The target was a bacterial STAS-like domain-containing protein.

Target sequence: MTNMGEPFKINIFNVINSPFCIAPEDGHKIYELIVGALKEDKPVQLSFLNITMVITAFLNEAIGVLYKDFTPEMIDKIEYLDVSEDLRESFDASLDKVKSGAPIYYRHQQELDESTENILGE

Starting binder sequence: SIEERLDLVKEVGIEAKAEAEKHGATEAVEAAEKGLKELERFMKDPTHANKVAFLIANNSVKNALFKHLKGTEIQRRFSRAFIDAADNV

Backbone model:
């Protein structure tokens, strides 16, 4: 019997060993953990404790890529915890860019794949 | 263009250093000096290593201005200029 409903908490600093969410490779590590939790239908809590920088490239890889295989409804349930006051503006701007852009990009890519043509996306 | 965004970060960074000096905010002055140095290095030689150094150094400027000059026009202007540049490099 799985413990459904118990959140899966990801401490980003402990996963990437850095206060800087810059590198897409580090974003990918976070992405893999989220995928595992979403496949088990677990609520996801992403903690930014001890994180001092987040850029859009990191969040595209950690969150944006999820739109390829998961619904916005599932992704929008992800909770973002412990974002410091000085990080709030940049985090909100970056997350807004990802959430507005990624669903459109991956929807368009799926339509082109169904037409048997591949178009490199943005 | 990214060049215009980087030029703006440089311009506002110079102003931020001057304002931090007026406030006696030594930490912010030192951060601004490092931020300008790494920005100019990245502008001159846009390697990945220099991009990362630019990002880290100027994020420290943003945080130092938030800590010491919160609410000032220069703090808000630098934050906006840097965030915009960081998302486009």
């Amino acid at each position: 019997m799985t413990n459904m409903g118990e959140p899966f908490k990801i401490n980003i600093f402990n996963v990437i060993n850095s206060p800087f969410c810059i590198a897409p490779e580090d974003g990918h590590k976070i992405y893999e953990l989220i995928v595992g939790a979403l496949k088990e239908d677990k609520p996801v809590q992403l903690s930014f404790l001890n994180i001092t920088m987040v850029i859009t490239a990191f969040l595209n890889e950690a969150i944006g890529v999820l739109y390829k295989d998961f619904t916005p409804e599932m992704i929008d349930k992800i909770e973002y915890l412990d974002v410091s006051e000085d990080l709030r503006e940049s985090f909100d701007a970056s997350l807004d860019k990802v959430k507005s852009g990624a669903p459109i990009y991956y929807r368009h890519q799926q339509e082109l794949d169904e037409s048997t043509e591949n178009i490199l996306g943005e | 263009s990214i060049e215009e965004r980087l030029d703006l970060v440089k311009e506002v960074g110079i102003e931020a250093k001057a304002e931090a000096e007026k406030h006696g905010a030594t930490e912010a002055v030192e951060a601004a000096e490092k931020g300008l140095k790494e920005l100019e290095r990245f502008m001159k030689d846009p390697t990945h290593a220099n991009k990362v150094a630019f990002l880290i150094a100027n994020n420290s400027v943003k945080n130092a201005l938030f800590k010491h000059l919160k609410g000032t026009e220069i703090q808000r202007r630098f934050s906006r200029a840097f965030i915009d540049a960081a998302d486009n490099v």

All structures and outcomes here came from computational prediction, and none was measured in an experiment.

## Design 1: positions 56 and 87

The starting binder received two changes, I to M at position 56 and D to Y at position 87. Together they were predicted to be severely damaging.

In the starting design, I56 on the binder's third helix lay against the target's F20. On its fourth helix, D87 hydrogen bonded to the target's T56 and formed a salt bridge with the target's K97. The variant could not be placed reliably on the target. Tyrosine may have been too bulky for that polar site, or flexible methionine a poorer partner for the aromatic ring. The starting design was kept.

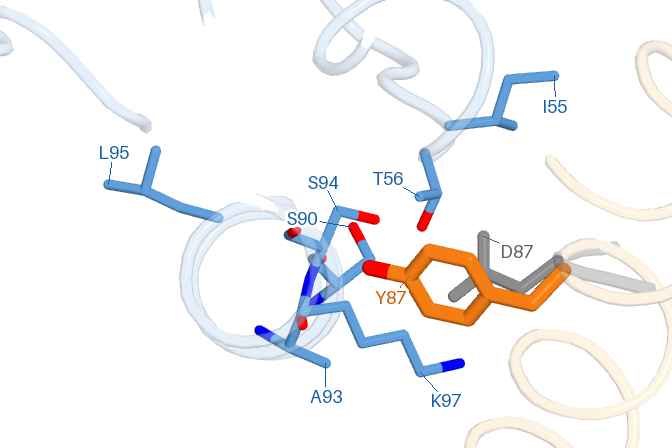
D to Y at position 87, laid onto the earlier pose near the target's T56, S94 and K97, with the old side chain gray, the new one orange and target residues blue. Dashes in these pictures mark polar contacts in a single prediction; the description keeps to bonds found in a majority of the models.

## Design 2: positions 55, 66 and 83

This design changed L to F at position 55, F to L at position 66 and I to V at position 83. Computed binding went down sharply.

The binder's L55 had nestled against the target's I22 and M53, its F66 against E85 and D86, and its I83 against E89 and S90. No dependable binding arrangement emerged after the changes. All three kept their hydrophobic character, suggesting that size and shape mattered for at least one. None was retained.

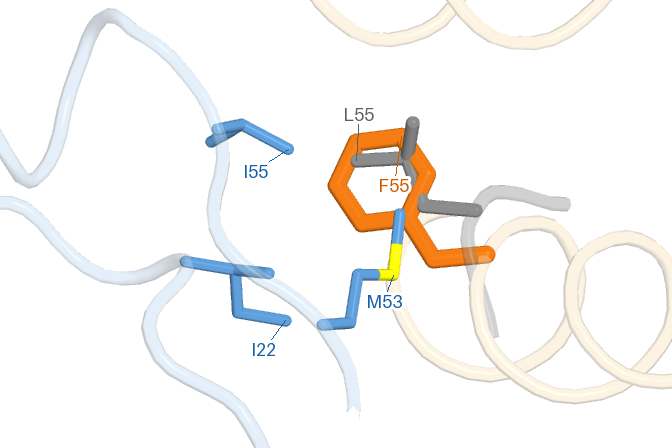
L to F at position 55, beside the target's I22, M53 and I55.

## Design 3: positions 78 and 87

Next came F to Y at position 78 and D to N at position 87. The result was expected to be a much stronger binder than the starting design.

Neither residue at position 78 made lasting contact with the target. N87 kept aspartate's packing on the target's T56 and its hydrogen bonds to that residue's side chain and backbone, and added a hydrogen bond to the target's S94. The salt bridge with the target's K97 gave way to hydrogen bonds from the backbone of N87 and from the binder's N88.

Asparagine resembles aspartate in shape, but its amide can donate as well as accept hydrogen bonds. That plausibly explained the gain, although an indirect effect of Y78 could not be excluded. Both changes were carried forward in the new best design so far.

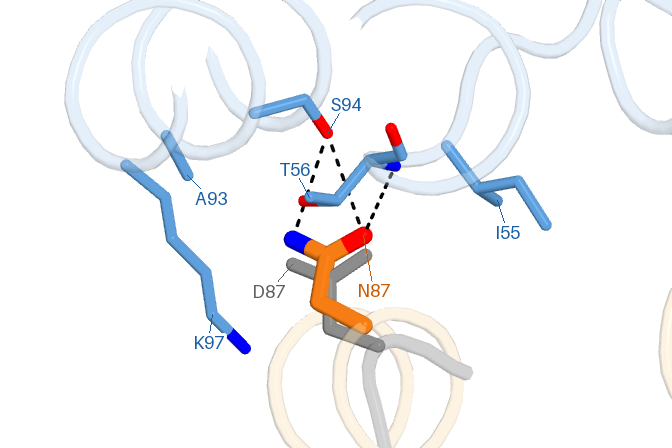
D to N at position 87, among the target's T56, S94 and K97.

## Design 4: positions 66 and 70

The changes were F to N at position 66 and K to H at position 70. This pair was predicted to be damaging relative to design 3.

The binder's F66 had covered the target's E85 and D86, whereas N66 only grazed D86. K70, in a binder loop, had formed a salt bridge with the target's E85, and the shorter, mostly uncharged histidine found no stable partner. A looser hold on this acidic patch probably outweighed the new packing of the binder's N87 on the target's S94. Design 3 stayed in place.

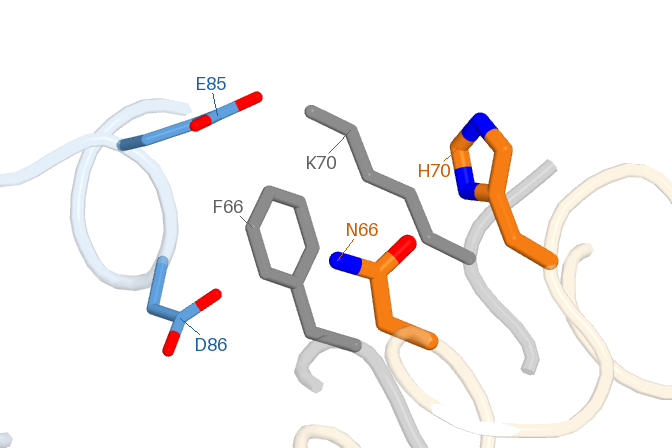
F to N at position 66 and K to H at position 70, near the target's E85 and D86.

## Design 5: positions 55 and 62

With L to P at position 55 and K to E at position 62, computed binding went down steeply from design 3.

Besides the packing of L55 on the target's I22 and M53, the binder's third helix had supplied a hydrogen bond from K62 to the backbone of the target's D86. The variant had no credible modelled complex. Proline tends to disrupt helices, and glutamate would bring negative charge toward an acidic surface, so either could have been responsible. Both were dropped.

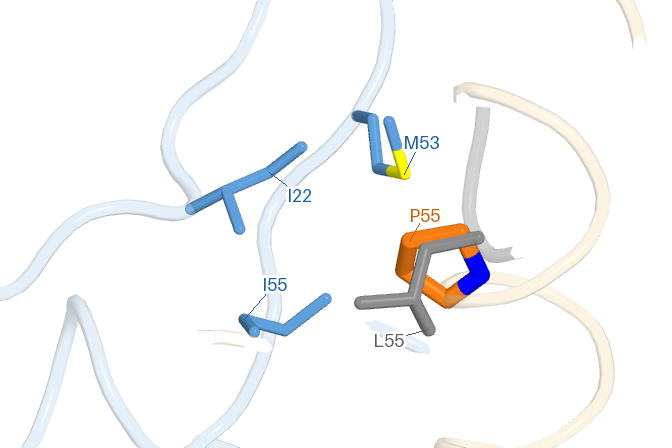
L to P at position 55, beside the target's I22, M53 and I55.

## Design 6: positions 80 and 87

This design combined R to E at position 80 with N to S at position 87. It was expected to be a far weaker binder than design 3, and was set aside.

Its placement on the target was uncertain. Serine was probably too short to span the target's T56 and S94 as asparagine had. The binder's R80 had only brushed the target's E89, but reversing its charge could have introduced repulsion.

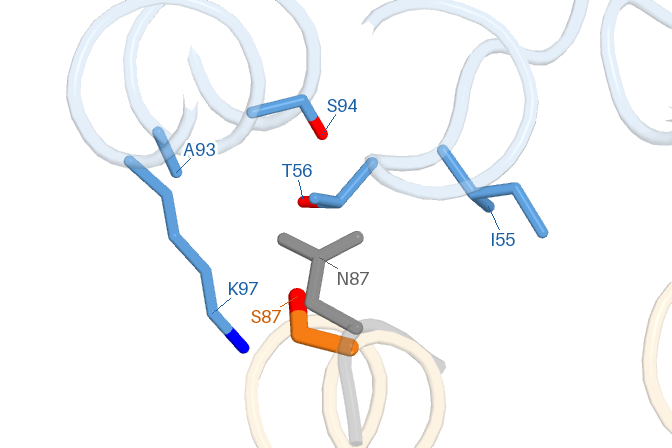
N to S at position 87, laid onto the earlier pose near the target's T56, S94 and K97.

## Design 7: positions 66, 80 and 88

Three changes were made: F to W at position 66, R to H at position 80 and N to S at position 88. They were predicted to be highly damaging, leaving design 3 the best design so far.

The binder's W66 rested on the target's E85 and D86 as phenylalanine had, and H80, like arginine, scarcely reached the target's E89. The clear loss was the hydrogen bond to the target's K97, which the shorter S88 did not make. That may have contributed, but the contacts did not fully explain so large a decline.

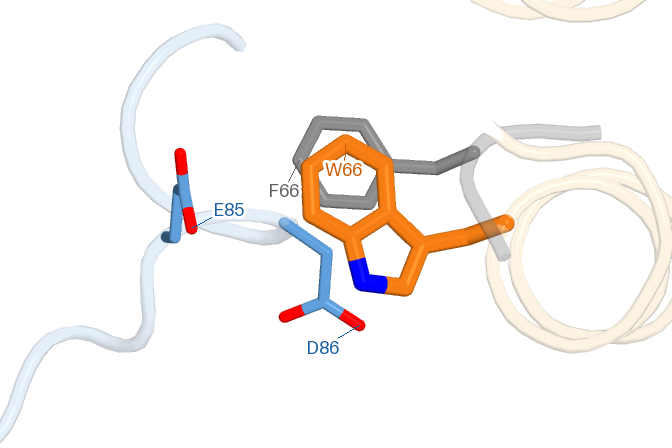
F to W at position 66, beside the target's E85 and D86.

## Design 8: positions 62 and 82

Changing K to R at position 62 and F to Y at position 82 made computed binding go down markedly against design 3.

Both changes were conservative, yet the prediction gave no trustworthy complex. Arginine's broad tip may not have fitted where lysine met the backbone of the target's D86. Alternatively, tyrosine's hydroxyl may have been unwelcome where the binder's F82 had pressed against the target's nonpolar M53. Neither change was kept.

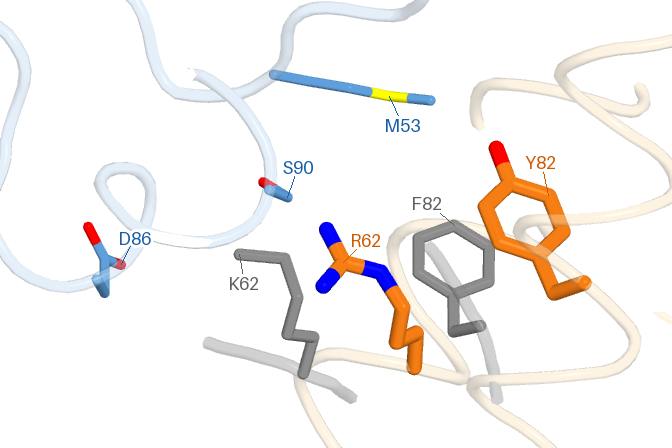
K to R at position 62 and F to Y at position 82, near the target's M53, D86 and S90.

## Design 9: positions 75 and 87

Here the changes were Q to H at position 75 and N to D at position 87. A much weaker binder than design 3 was expected, and both were discarded.

Position 75 made no regular target contact in either form. D87 still bonded to the target's T56 and regained its salt bridge with K97, but lacked the hydrogen bond to S94. The binder's N88 also let go of the target's K97, while its S79 and I83 lost their contacts with the target's E89. Since Y78 was still present, this supported asparagine as the main source of design 3's gain, though the change at position 75 prevented a clean comparison.

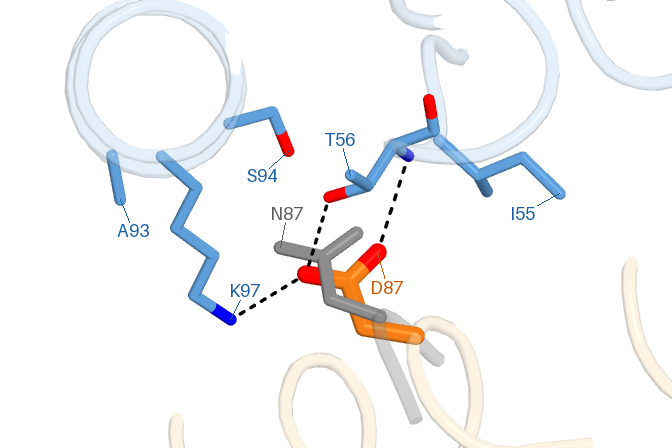
N to D at position 87, among the target's T56, S94 and K97.

## Design 10: positions 63, 70 and 82

This design carried N to Q at position 63, K to H at position 70 and F to M at position 82. Computed binding went down relative to design 3.

The binder's N63 had leaned on the target's D86, and the longer glutamine hydrogen bonded to it. However, H70 again failed to replace the salt bridge with the target's E85, and M82 did not maintain phenylalanine's contact with the target's M53. Those losses apparently outweighed the new bond, and design 3 remained the best design so far.

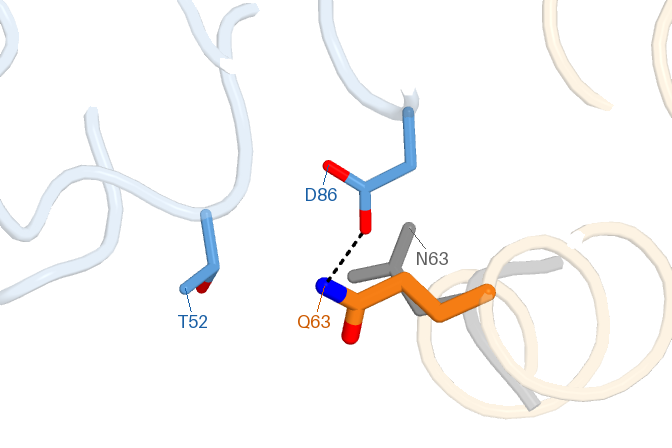
N to Q at position 63, near the target's T52 and D86.

## Design 11: positions 56 and 79

The next pair was I to T at position 56 and S to V at position 79. It was predicted to be very damaging compared with design 3, and was not adopted.

No convincing binding mode was found. Threonine offered less nonpolar surface to the target's F20 than isoleucine had. Valine could not reproduce the hydrogen bond from the binder's S79 to the target's E89, and is also a modest helix former. Their separate effects were unknown.

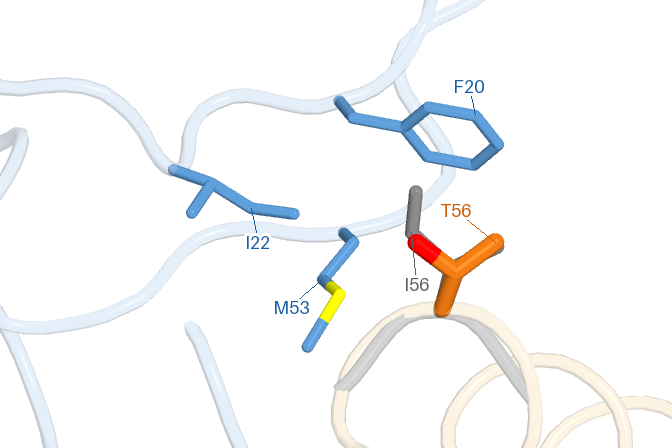
I to T at position 56, laid onto the earlier pose near the target's F20, I22 and M53.

## Design 12: positions 3, 63 and 66

The changes were E to Q at position 3, N to R at position 63 and F to N at position 66. This combination was predicted to be advantageous over design 3.

Position 3, on the binder's first helix, stayed out of steady contact. R63 went beyond asparagine's simple packing, forming a salt bridge with the target's D86 and lying against its T52. N66 exchanged phenylalanine's packing for a hydrogen bond to the same D86. Meanwhile the binder's S79 lost its hydrogen bond to the target's E89, so that bond appeared dispensable.

A positive charge and an amide plausibly suited the target's carboxylate. N66 had made only glancing contact in design 4, so its value probably depended on neighbours such as R63 and K70. No change could be credited alone, and all three were carried forward in the new best design so far.

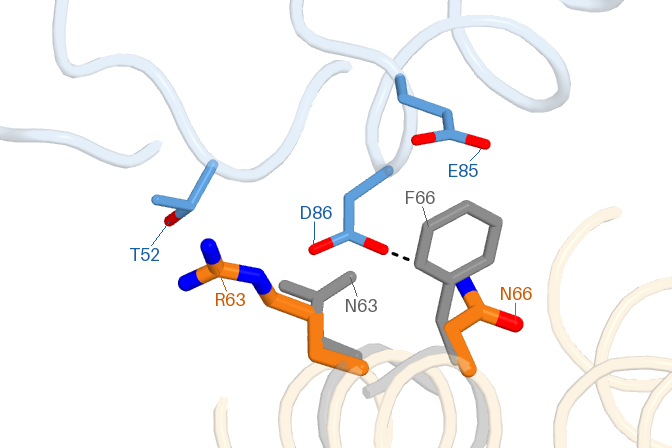
N to R at position 63 and F to N at position 66, near the target's T52, E85 and D86.

## Design 13: positions 55, 56 and 83

This design changed L to M at position 55, I to F at position 56 and I to T at position 83. It was expected to bind far more weakly than design 12.

The prediction could not settle on a complex. The first two changes reshaped the surface that had met the target's F20, I22 and M53, while threonine reduced the nonpolar bulk against the target's E89 and S90. Poorer packing was a reasonable inference, and design 12 was retained.

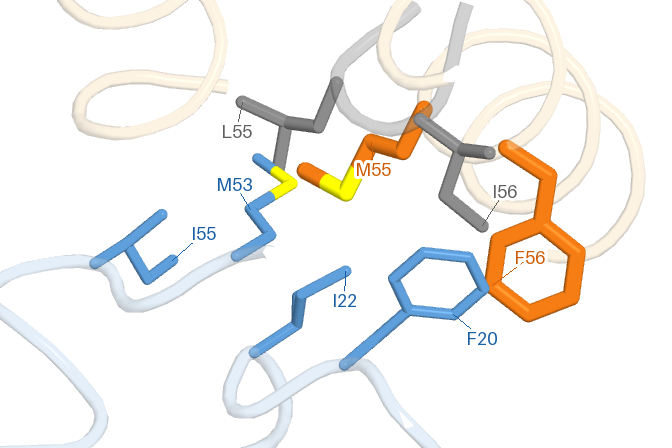
L to M at position 55 and I to F at position 56, beside the target's F20, I22 and M53.

## Design 14: positions 63 and 87

After R to Q at position 63 and N to I at position 87, computed binding went down greatly from design 12.

The binder's Q63 lost the salt bridge with the target's D86 and hardly reached T52. I87 touched the target's A93 and bonded to T56 through its own backbone, but its side chain could make none of asparagine's hydrogen bonds. A new salt bridge between the binder's R80 and the target's E89 evidently did not compensate, and the changes were dropped.

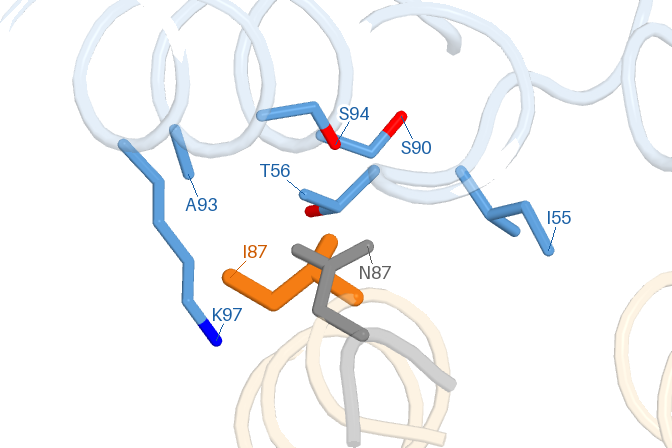
N to I at position 87, among the target's T56, A93, S94 and K97.

## Design 15: positions 70 and 82

The changes K to G at position 70 and F to I at position 82 were predicted to be strongly damaging, so design 12 stayed the best design so far.

The variant's position on the target was unresolved. Glycine removed the side chain that had paired with the target's E85 and may have loosened the binder's loop. Isoleucine probably could not copy the flat ring's contact with the target's M53.

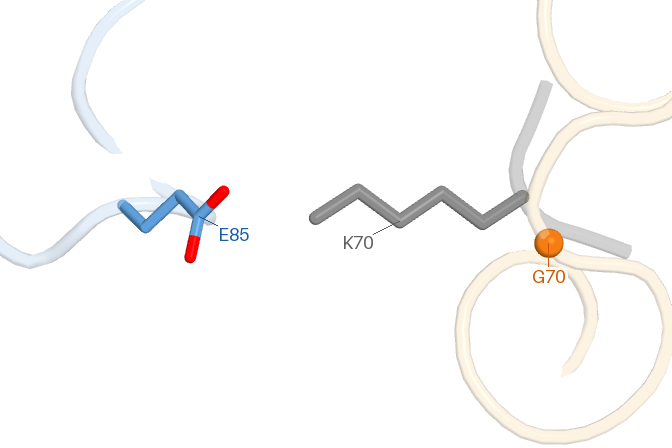
K to G at position 70, near the target's E85.

## Design 16: positions 66 and 75

This design paired N to E at position 66 with Q to L at position 75. It was expected to be a much weaker binder than design 12, and was not kept.

No reliable complex was obtained. The binder's N66 had hydrogen bonded to the target's D86, which glutamate would tend to repel. That seemed the likelier cause, since the binder's Q75 had made no lasting target contact, though leucine might have acted indirectly.

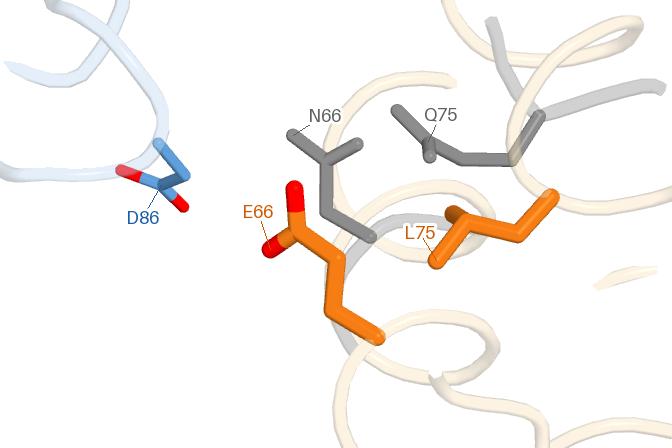
N to E at position 66 and Q to L at position 75, with the target's D86.

## Design 17: positions 63, 79 and 87

The changes were R to Y at position 63, S to N at position 79 and N to T at position 87. Computed binding went down heavily against design 12.

The modelled placement was again unreliable. Tyrosine lacked the charge that had paired with the target's D86, and threonine lacked the amide that had linked the target's T56 and S94. The binder's S79 had only skimmed the target's E89, making that change a less obvious cause. None was retained.

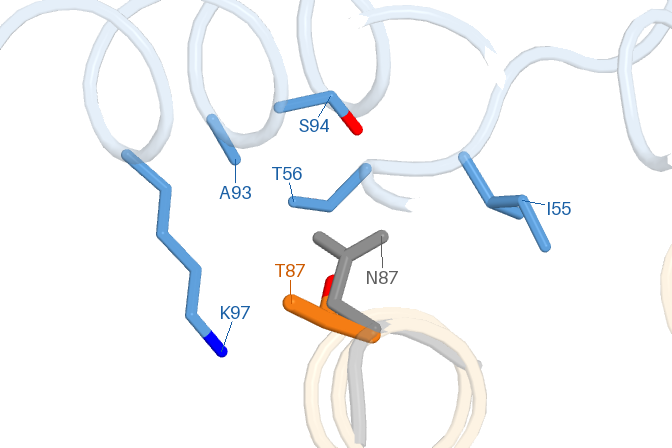
N to T at position 87, laid onto the earlier pose near the target's T56, S94 and K97.

## The resulting binder

Design 12 was the best overall, with a confidently modelled interface and much stronger predicted binding than the start. It carried E to Q at position 3, N to R at position 63, F to N at position 66, F to Y at position 78 and D to N at position 87.

Final binder sequence: SIQERLDLVKEVGIEAKAEAEKHGATEAVEAAEKGLKELERFMKDPTHANKVAFLIANNSVKRALNKHLKGTEIQRRYSRAFIDAANNV

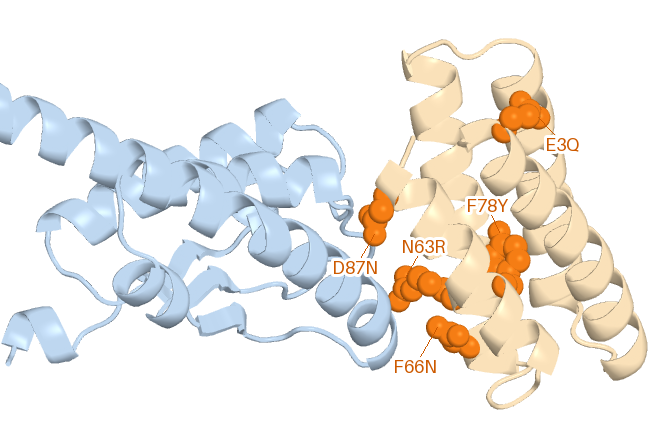
The whole final complex, with the target pale blue, the binder pale orange and the side chains that differ from the start as orange spheres.

## What the predictions favored

Against the target's hydrophobic F20, I22 and M53, the predictions favored the binder's original nonpolar L55, I56 and F82. Nearby, its N59, which was never varied, packed on the target's M53 and hydrogen bonded to the backbone of T52. The binder's I83 supplied further packing on the target's E89 and S90.

Around the target's acidic E85 and D86, they favored positive charges and hydrogen bond donors: the binder's K62, R63, N66 and K70. At the target's T56, S94 and K97, they favored the neutral amides of the binder's N87 and N88, with asparagine at position 87 preferred even to an aspartate that formed a salt bridge.

The predictions argued against acidic side chains facing the acidic patch, proline in the third helix, loss of the lysine at position 70, and reshaping the nonpolar contacts even conservatively. Because every design combined changes, these preferences were firmer for groups of residues than for any single position.